# Recognition of an acidic surface on YncA

The surface covered by this 84-residue minibinder spans helices, strands and loops of YncA, an L-amino acid N-acyltransferase from Halobacterium. It is rich in aspartate and glutamate, with aromatic and aliphatic side chains among them.

Target sequence: MNVREARPGDASAVRRVADAAWHDAHAPIVGPETVEEFLANYYDVADLRARYAEDDGSTTFVAEDGEVVGYATGVPTDDAYDLAAIYVHPDRQSEGVGSRLVETVESRARETDYDTLRLVVMADNDSSRGFYEAHGFEHADDDYDSELGVQNCIYEKRLD

Starting binder: GIRYIVPLYLVDEESGSELPSVSVKIKDKEGLEEKIKEKLKEVFNAKDVKVELLSKNLNKIRLPIKAEIDGKKYEGYAYIIRVR

A model of the two together, with the target as the first chain:
Amino acid sequence: MNVREARPGDASAVRRVADAAWHDAHAPIVGPETVEEFLANYYDVADLRARYAEDDGSTTFVAEDGEVVGYATGVPTDDAYDLAAIYVHPDRQSEGVGSRLVETVESRARETDYDTLRLVVMADNDSSRGFYEAHGFEHADDDYDSELGVQNCIYEKRLD
Amino acid sequence: GIRYIVPLYLVDEESGSELPSVSVKIKDKEGLEEKIKEKLKEVFNAKDVKVELLSKNLNKIRLPIKAEIDGKKYEGYAYIIRVR
Repeated sequence: MNVREARPGDASAVRRVADAAWHDAHAPIVGPETVEEFLANYYDVADLRARYAEDDGSTTFVAEDGEVVGYATGVPTDDAYDLAAIYVHPDRQSEGVGSRLVETVESRARETDYDTLRLVVMADNDSSRGFYEAHGFEHADDDYDSELGVQNCIYEKRLD
Repeated sequence: GIRYIVPLYLVDEESGSELPSVSVKIKDKEGLEEKIKEKLKEVFNAKDVKVELLSKNLNKIRLPIKAEIDGKKYEGYAYIIRVR
């Protein structure tokens, strides 16, 4: 398994992983119609291709093992490095892909002189919350996402 | 945390020369037009910034922008990227 920065040619594969992972993780919380609308709005393949061809202020990493099986997005902000997205295809979960992606984003945060990695997770997503806690993240705050209509938890990890 | 990144891509209307890319990073879309104006003023000393907001279409991935920088007219787009 290799983790690298996304290229424009990865757009279709990222969309495929997002389709599977969002339906698996989020549809039970927000409903499948909300997931479909969100993916149509923000994971259009042509838009992803353009995004990976340009410097948009974020970095997306892909995990590949013959094919793309996961992705994660890091975003530098004024006060923390955000692990803005992390998704693994449901058929490839519990194989260490998510851990490799977190570690890659964490390494990028350290290389760019951040002392805090931050993420947002749906409050009702117990398995993801447990995953982040196992990686040294702590529940720091709460948030409401008016577009998705969900309560979120904000987690932070201090980087030494 | 940040839910949206809004990169701004502007070109000189006459020459086609591109400005360096910059982005606005936000949690919520409220006040996005003002944040775009503030960013362009901060980085490029832009004036007369106009952002065309299509009413209910803030879920559209691009918003037309016009601005004046160093006496030259620039045009381009802001792209709304959901990063969660």

The structures and binding outcomes described here are predictions, with no laboratory measurement behind them. Each mutant is built from and compared with the parent, the best design up to that point.

## The target's strands and acidic loops

The paired replacements I5T and P7E lower predicted affinity. In the parent, I5 rests against target S58 and V75, and P7 against target D56; the mutant cannot be placed reliably. Lost nonpolar surface and a new carboxylate near D56 are both plausible causes.

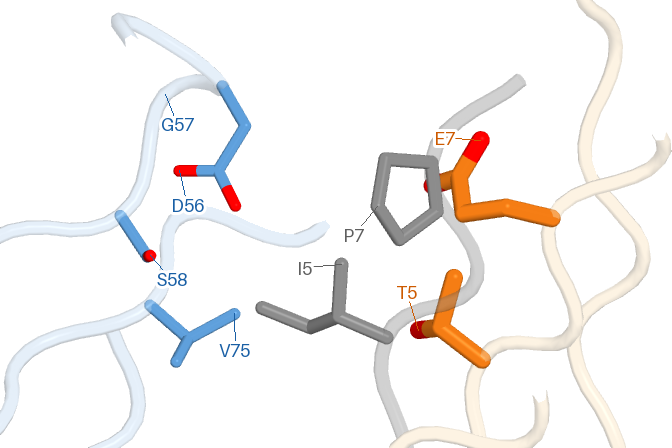
I5T and P7E near target D56, S58 and V75, with old side chains gray, new ones orange and target residues blue. Only one of the repeated predictions is pictured each time, with dashes for its possible hydrogen bonds; some don't hold up in repeat predictions, and the text doesn't count them.

R82E is predicted to impair binding severely. The parent's arginine lies against target F38 and Y42 and forms salt bridges with target D145 and E147. The mutant's placement is uncertain, but glutamate would presumably be repelled by those acids.

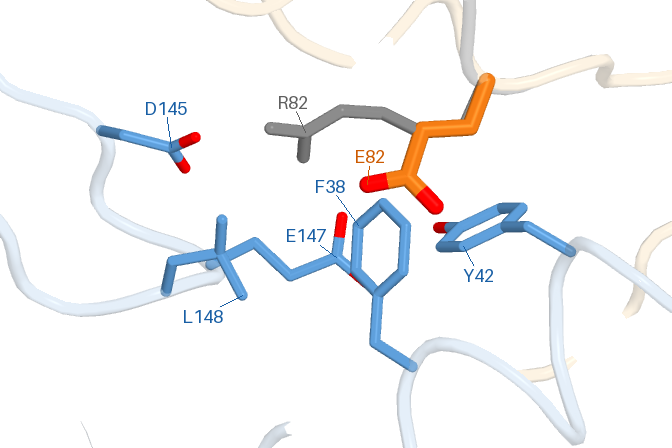
R82E laid onto the parent's pose, beside target F38, Y42, D145 and E147.

With K27R and R82K together, predicted affinity is essentially unchanged. Lysine preserves the aromatic contacts and salt bridges of R82 and adds target L148, suggesting that either long cation suits this site. R27 loses the bridge that K27 makes to target D143, and the binder shifts, giving up hydrogen bonds to the backbone of target D55 and P76.

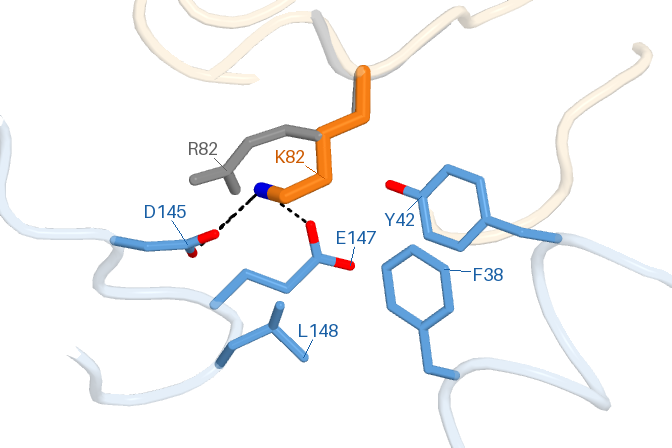
R82K near target F38, Y42, D145, E147 and L148, with the parent laid onto the new pose.

Predicted affinity is lower for K29F. Binder K29 hydrogen-bonds to target Y42, which a phenylalanine side chain cannot do. That loss may be the cause, although the model gives no dependable arrangement for this mutant.

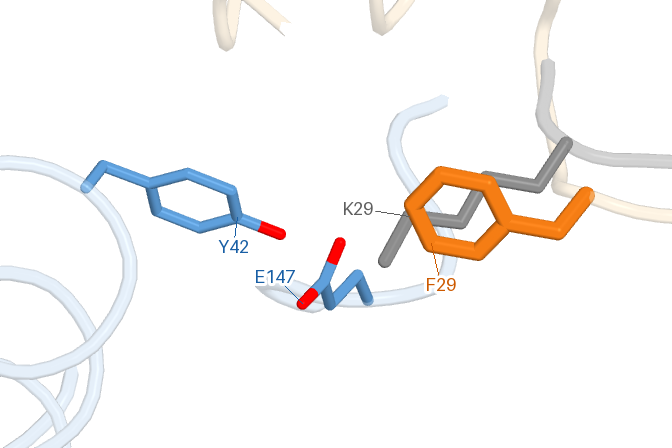
K29F beside target Y42 and E147.

R82V brings a large drop in predicted affinity. No trustworthy complex emerges, but valine lacks the charge to pair with target D145 and E147, and probably the reach to cover F38 and Y42. Avoiding repulsion thus seems insufficient here.

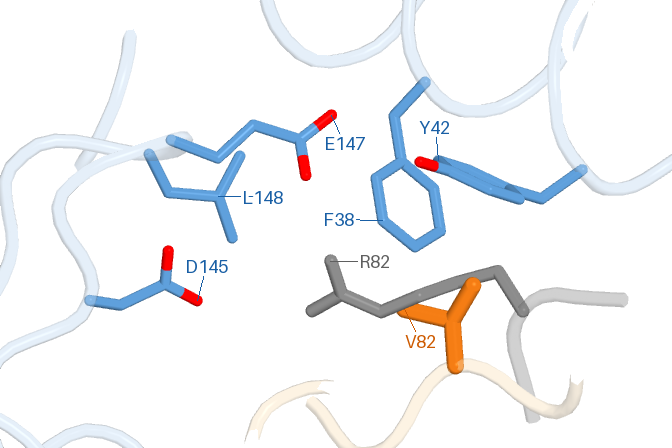
R82V among target F38, Y42, D145, E147 and L148.

## The flanks of the interface

Combining K25E with I61H leaves predicted binding about level. Binder residue 25 moves from target V75 and P76 to T77 and D78, hydrogen-bonding to the D78 backbone but bringing like charges together. H61 keeps the isoleucine's contact with target D47 and adds hydrogen bonds to the backbone of N41 and Y42. The binder shifts and its R3 loses a salt bridge to target D143, so gains and losses may cancel.

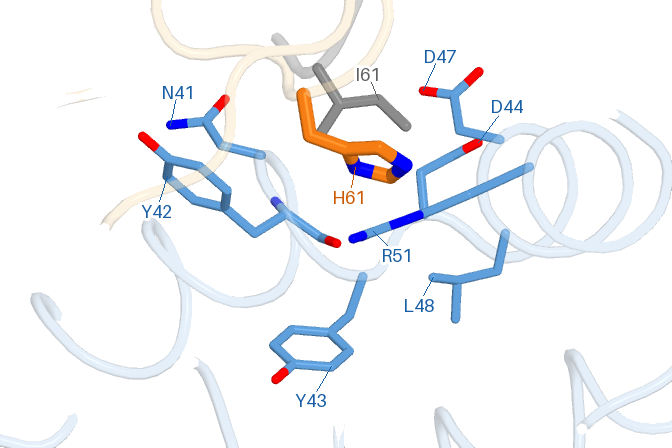
I61H near target N41, Y42 and D47, with the parent laid onto the new pose.

I5M makes little difference to predicted affinity. Methionine retains target V75 but leaves S58, and a few contacts elsewhere lapse, including the bridge from binder K27 to target D143. A sizeable nonpolar side chain against V75 may be enough.

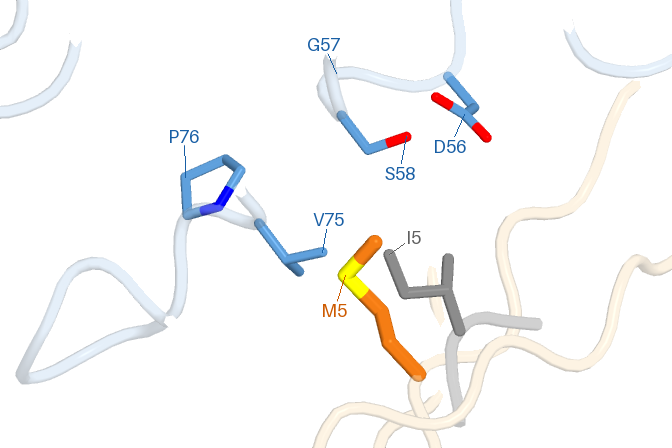
I5M beside target S58 and V75.

I80M is predicted to weaken binding. The parent's isoleucine only grazes target Y42, and the mutant's position is unresolved, so contacts offer little explanation. The branched side chain might help hold the binder's strand in shape.

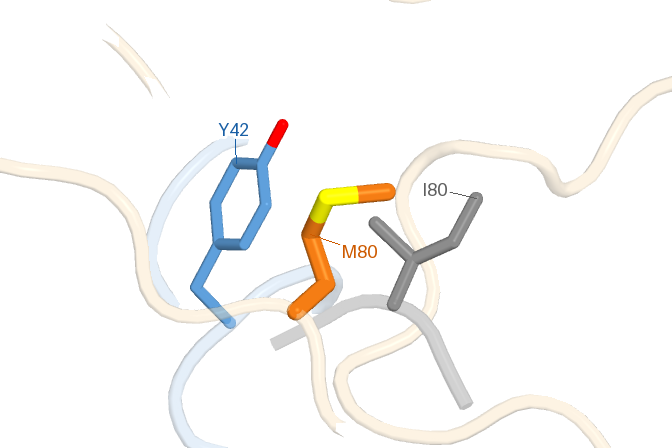
I80M next to target Y42.

Predicted affinity is higher with Y4F, and this mutant becomes the parent. Removing the hydroxyl ends a hydrogen bond to target E147, and the ring settles against target Y42. As the binder shifts, its G1 and I2 backbone hydrogen-bonds to target D143 and its R3 bridges to D145, while P7 and Y9 lose contacts around target E54 to D56. The aromatic contact and the reseated N-terminus apparently outweigh the losses.

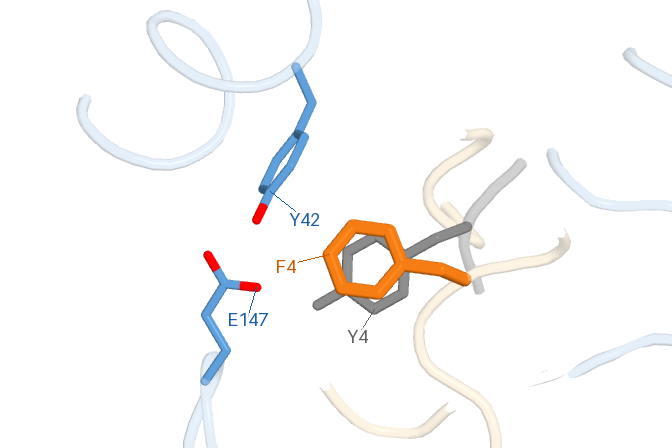
Y4F with target Y42 and E147.

## The helical face and the region around target T77

S23P and I61M together are predicted to improve binding, and both are carried forward. Proline rests against target T77, which serine only brushes. In this parent I61 touches target D47, A50 and R51; methionine trades A50 for Y42 and L48, and its backbone hydrogen-bonds to that of N41. A stiffer loop and a flexible side chain fitting the helical face could each contribute, but neither is tested alone.

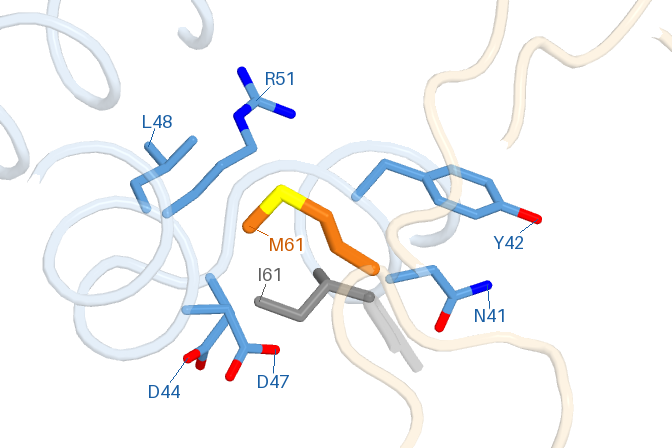
I61M near target N41, Y42, D47, L48 and R51, with the parent laid onto the new pose.

M61F is predicted to impair binding sharply. Phenylalanine keeps the methionine's partners, and binder K60 gains a salt bridge to target D47, so local contacts do not explain the result. Farther off, binder P23 and K25 lose contacts with target T77, and K25 its bridge to target D82. The rigid ring may disturb how the whole binder sits.

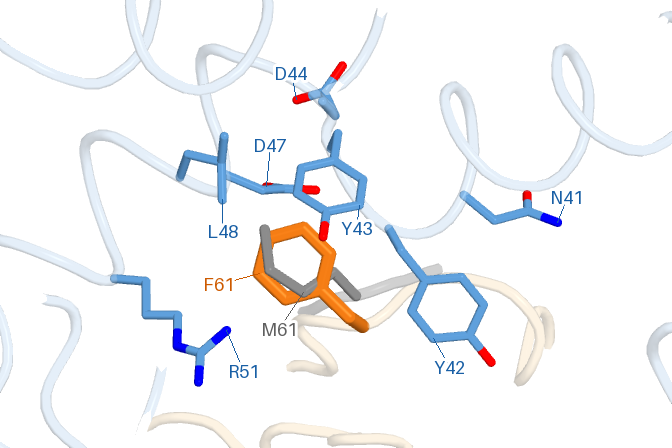
M61F among target N41, Y42, D47, L48 and R51.

For K25Y, predicted affinity is lower. By this stage binder K25 hydrogen-bonds to target T77 and bridges to target D79 and D82, despite the nearby positive charge of R118. Tyrosine hydrogen-bonds to target D78 but cannot form salt bridges, and binder K39 loses its own bridge to D78. These lost charge pairs probably matter; the earlier, tolerated K25E accompanied I61H in a parent that lacked them.

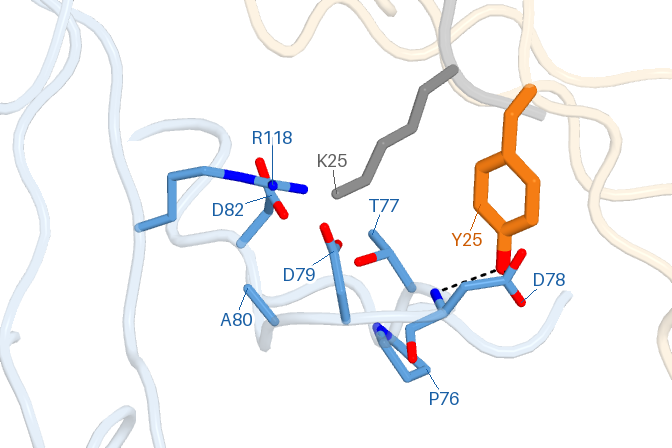
K25Y near target T77, D78, D79, D82 and R118.

I80K also reduces predicted affinity. Lysine exchanges the isoleucine's nonpolar contact with target Y42 for a hydrogen bond, while binder K29 loses its bond to that tyrosine and binder K25 its bridge to target D82. Taken with I80M, this suggests a preference for a branched side chain over a long, flexible one.

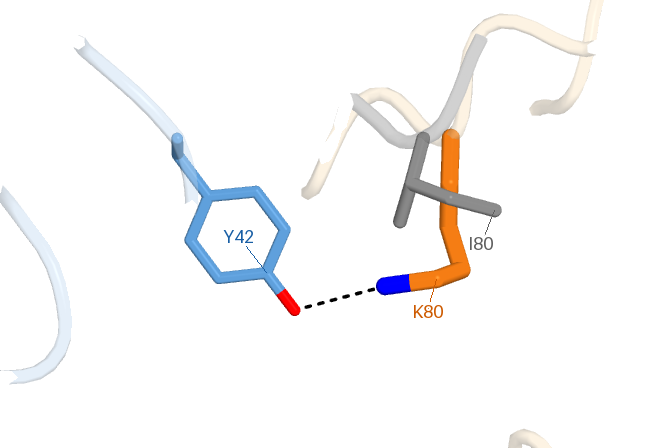
I80K next to target Y42.

The double mutant K60P and R62Q has far lower predicted affinity, and no well-defined complex. Binder K60 scarcely meets target N41 and Y42, whereas R62 lies along target D47 and A50 and bridges to E54. Glutamine gives up that charge and proline may distort the loop carrying M61, but their effects cannot be separated.

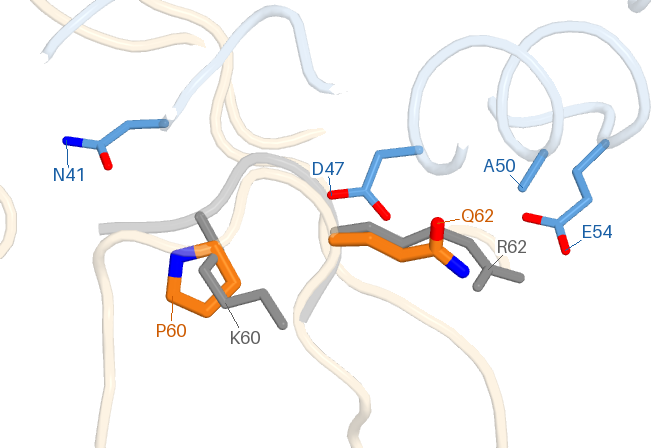
K60P and R62Q laid onto the parent's pose, near target N41, D47, A50 and E54.

## The binder's C-terminus and the helical face

R84I raises predicted affinity and is kept in the parent. The arginine hydrogen-bonds to target Y132 and the backbone of target I86. Isoleucine instead nestles against target W22, H26 and M122, and covering this largely nonpolar patch is likely worth more than the polar contacts it replaces.

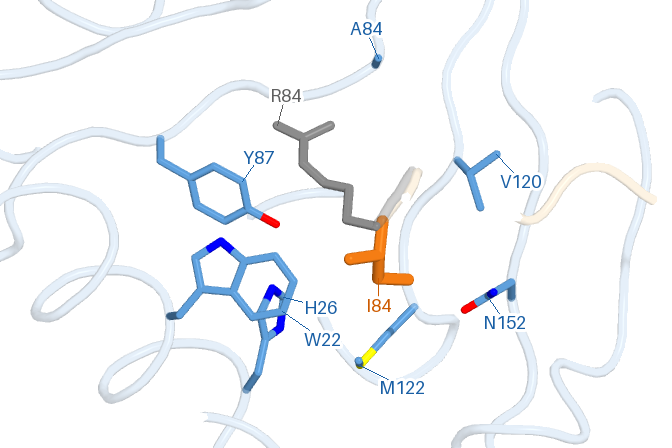
R84I with target W22, H26 and M122.

In this new parent, M61F is again predicted to impair binding, though less severely. The ring now leaves target Y42 and L48 for A50 and E54, still touching D47 and R51, and the backbone hydrogen bond to N41 disappears. Both results suggest that methionine fits this face better than phenylalanine.

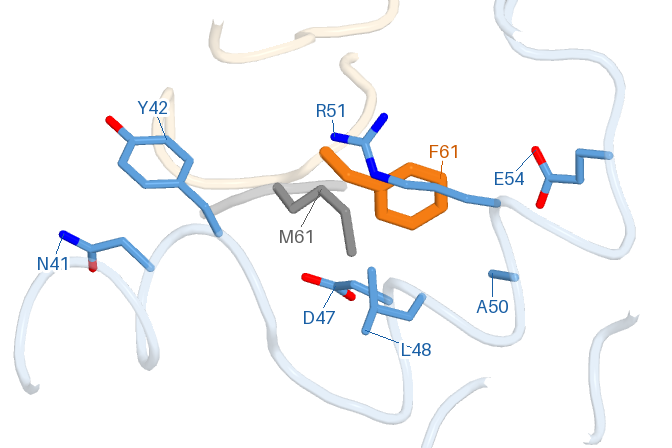
M61F near target N41, Y42, D47, L48, A50, R51 and E54.

## What the surface asks of a binder

The best design carries Y4F, S23P, I61M and R84I. Its predicted affinity is far higher than that of the starting binder, and its interface is modelled with confidence.

Final binder: GIRFIVPLYLVDEESGSELPSVPVKIKDKEGLEEKIKEKLKEVFNAKDVKVELLSKNLNKMRLPIKAEIDGKKYEGYAYIIRVI

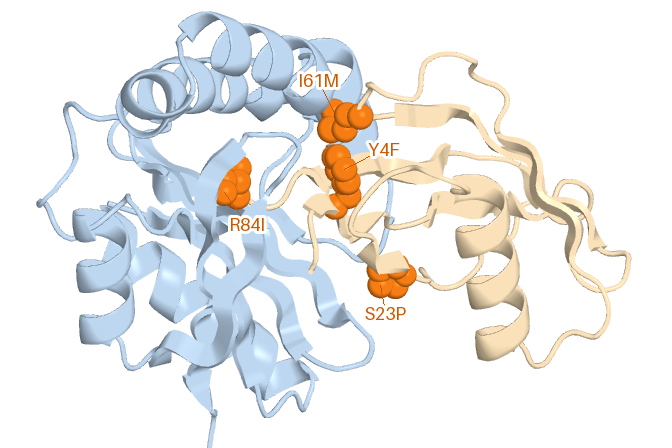
The final complex, with the target pale blue, the binder pale orange and side chains that differ from the start as orange spheres.

The predictions favor positive charges facing the target's acids. Binder position 82 needs a long cation, arginine or apparently lysine, that crosses target F38 and Y42 to reach D145 and E147. Binder K25 pairs with target D79 and D82, binder R3 with target D143 and D145, and binder R62 with target E54.

Between these charges, the models favor well-fitted nonpolar side chains. Binder F4, M61 and I80 gather around target Y42, with K29 supplying a hydrogen bond. Isoleucine or methionine at binder position 5 covers target V75, P23 meets target T77, and I84 covers target W22, H26 and M122.

The predictions argue against an acidic or short side chain at binder position 82, phenylalanine at 29 or 61, tyrosine at 25, and methionine or lysine at 80. The pairs I5T with P7E and K60P with R62Q are also disfavored, though the responsibility of each member remains unknown.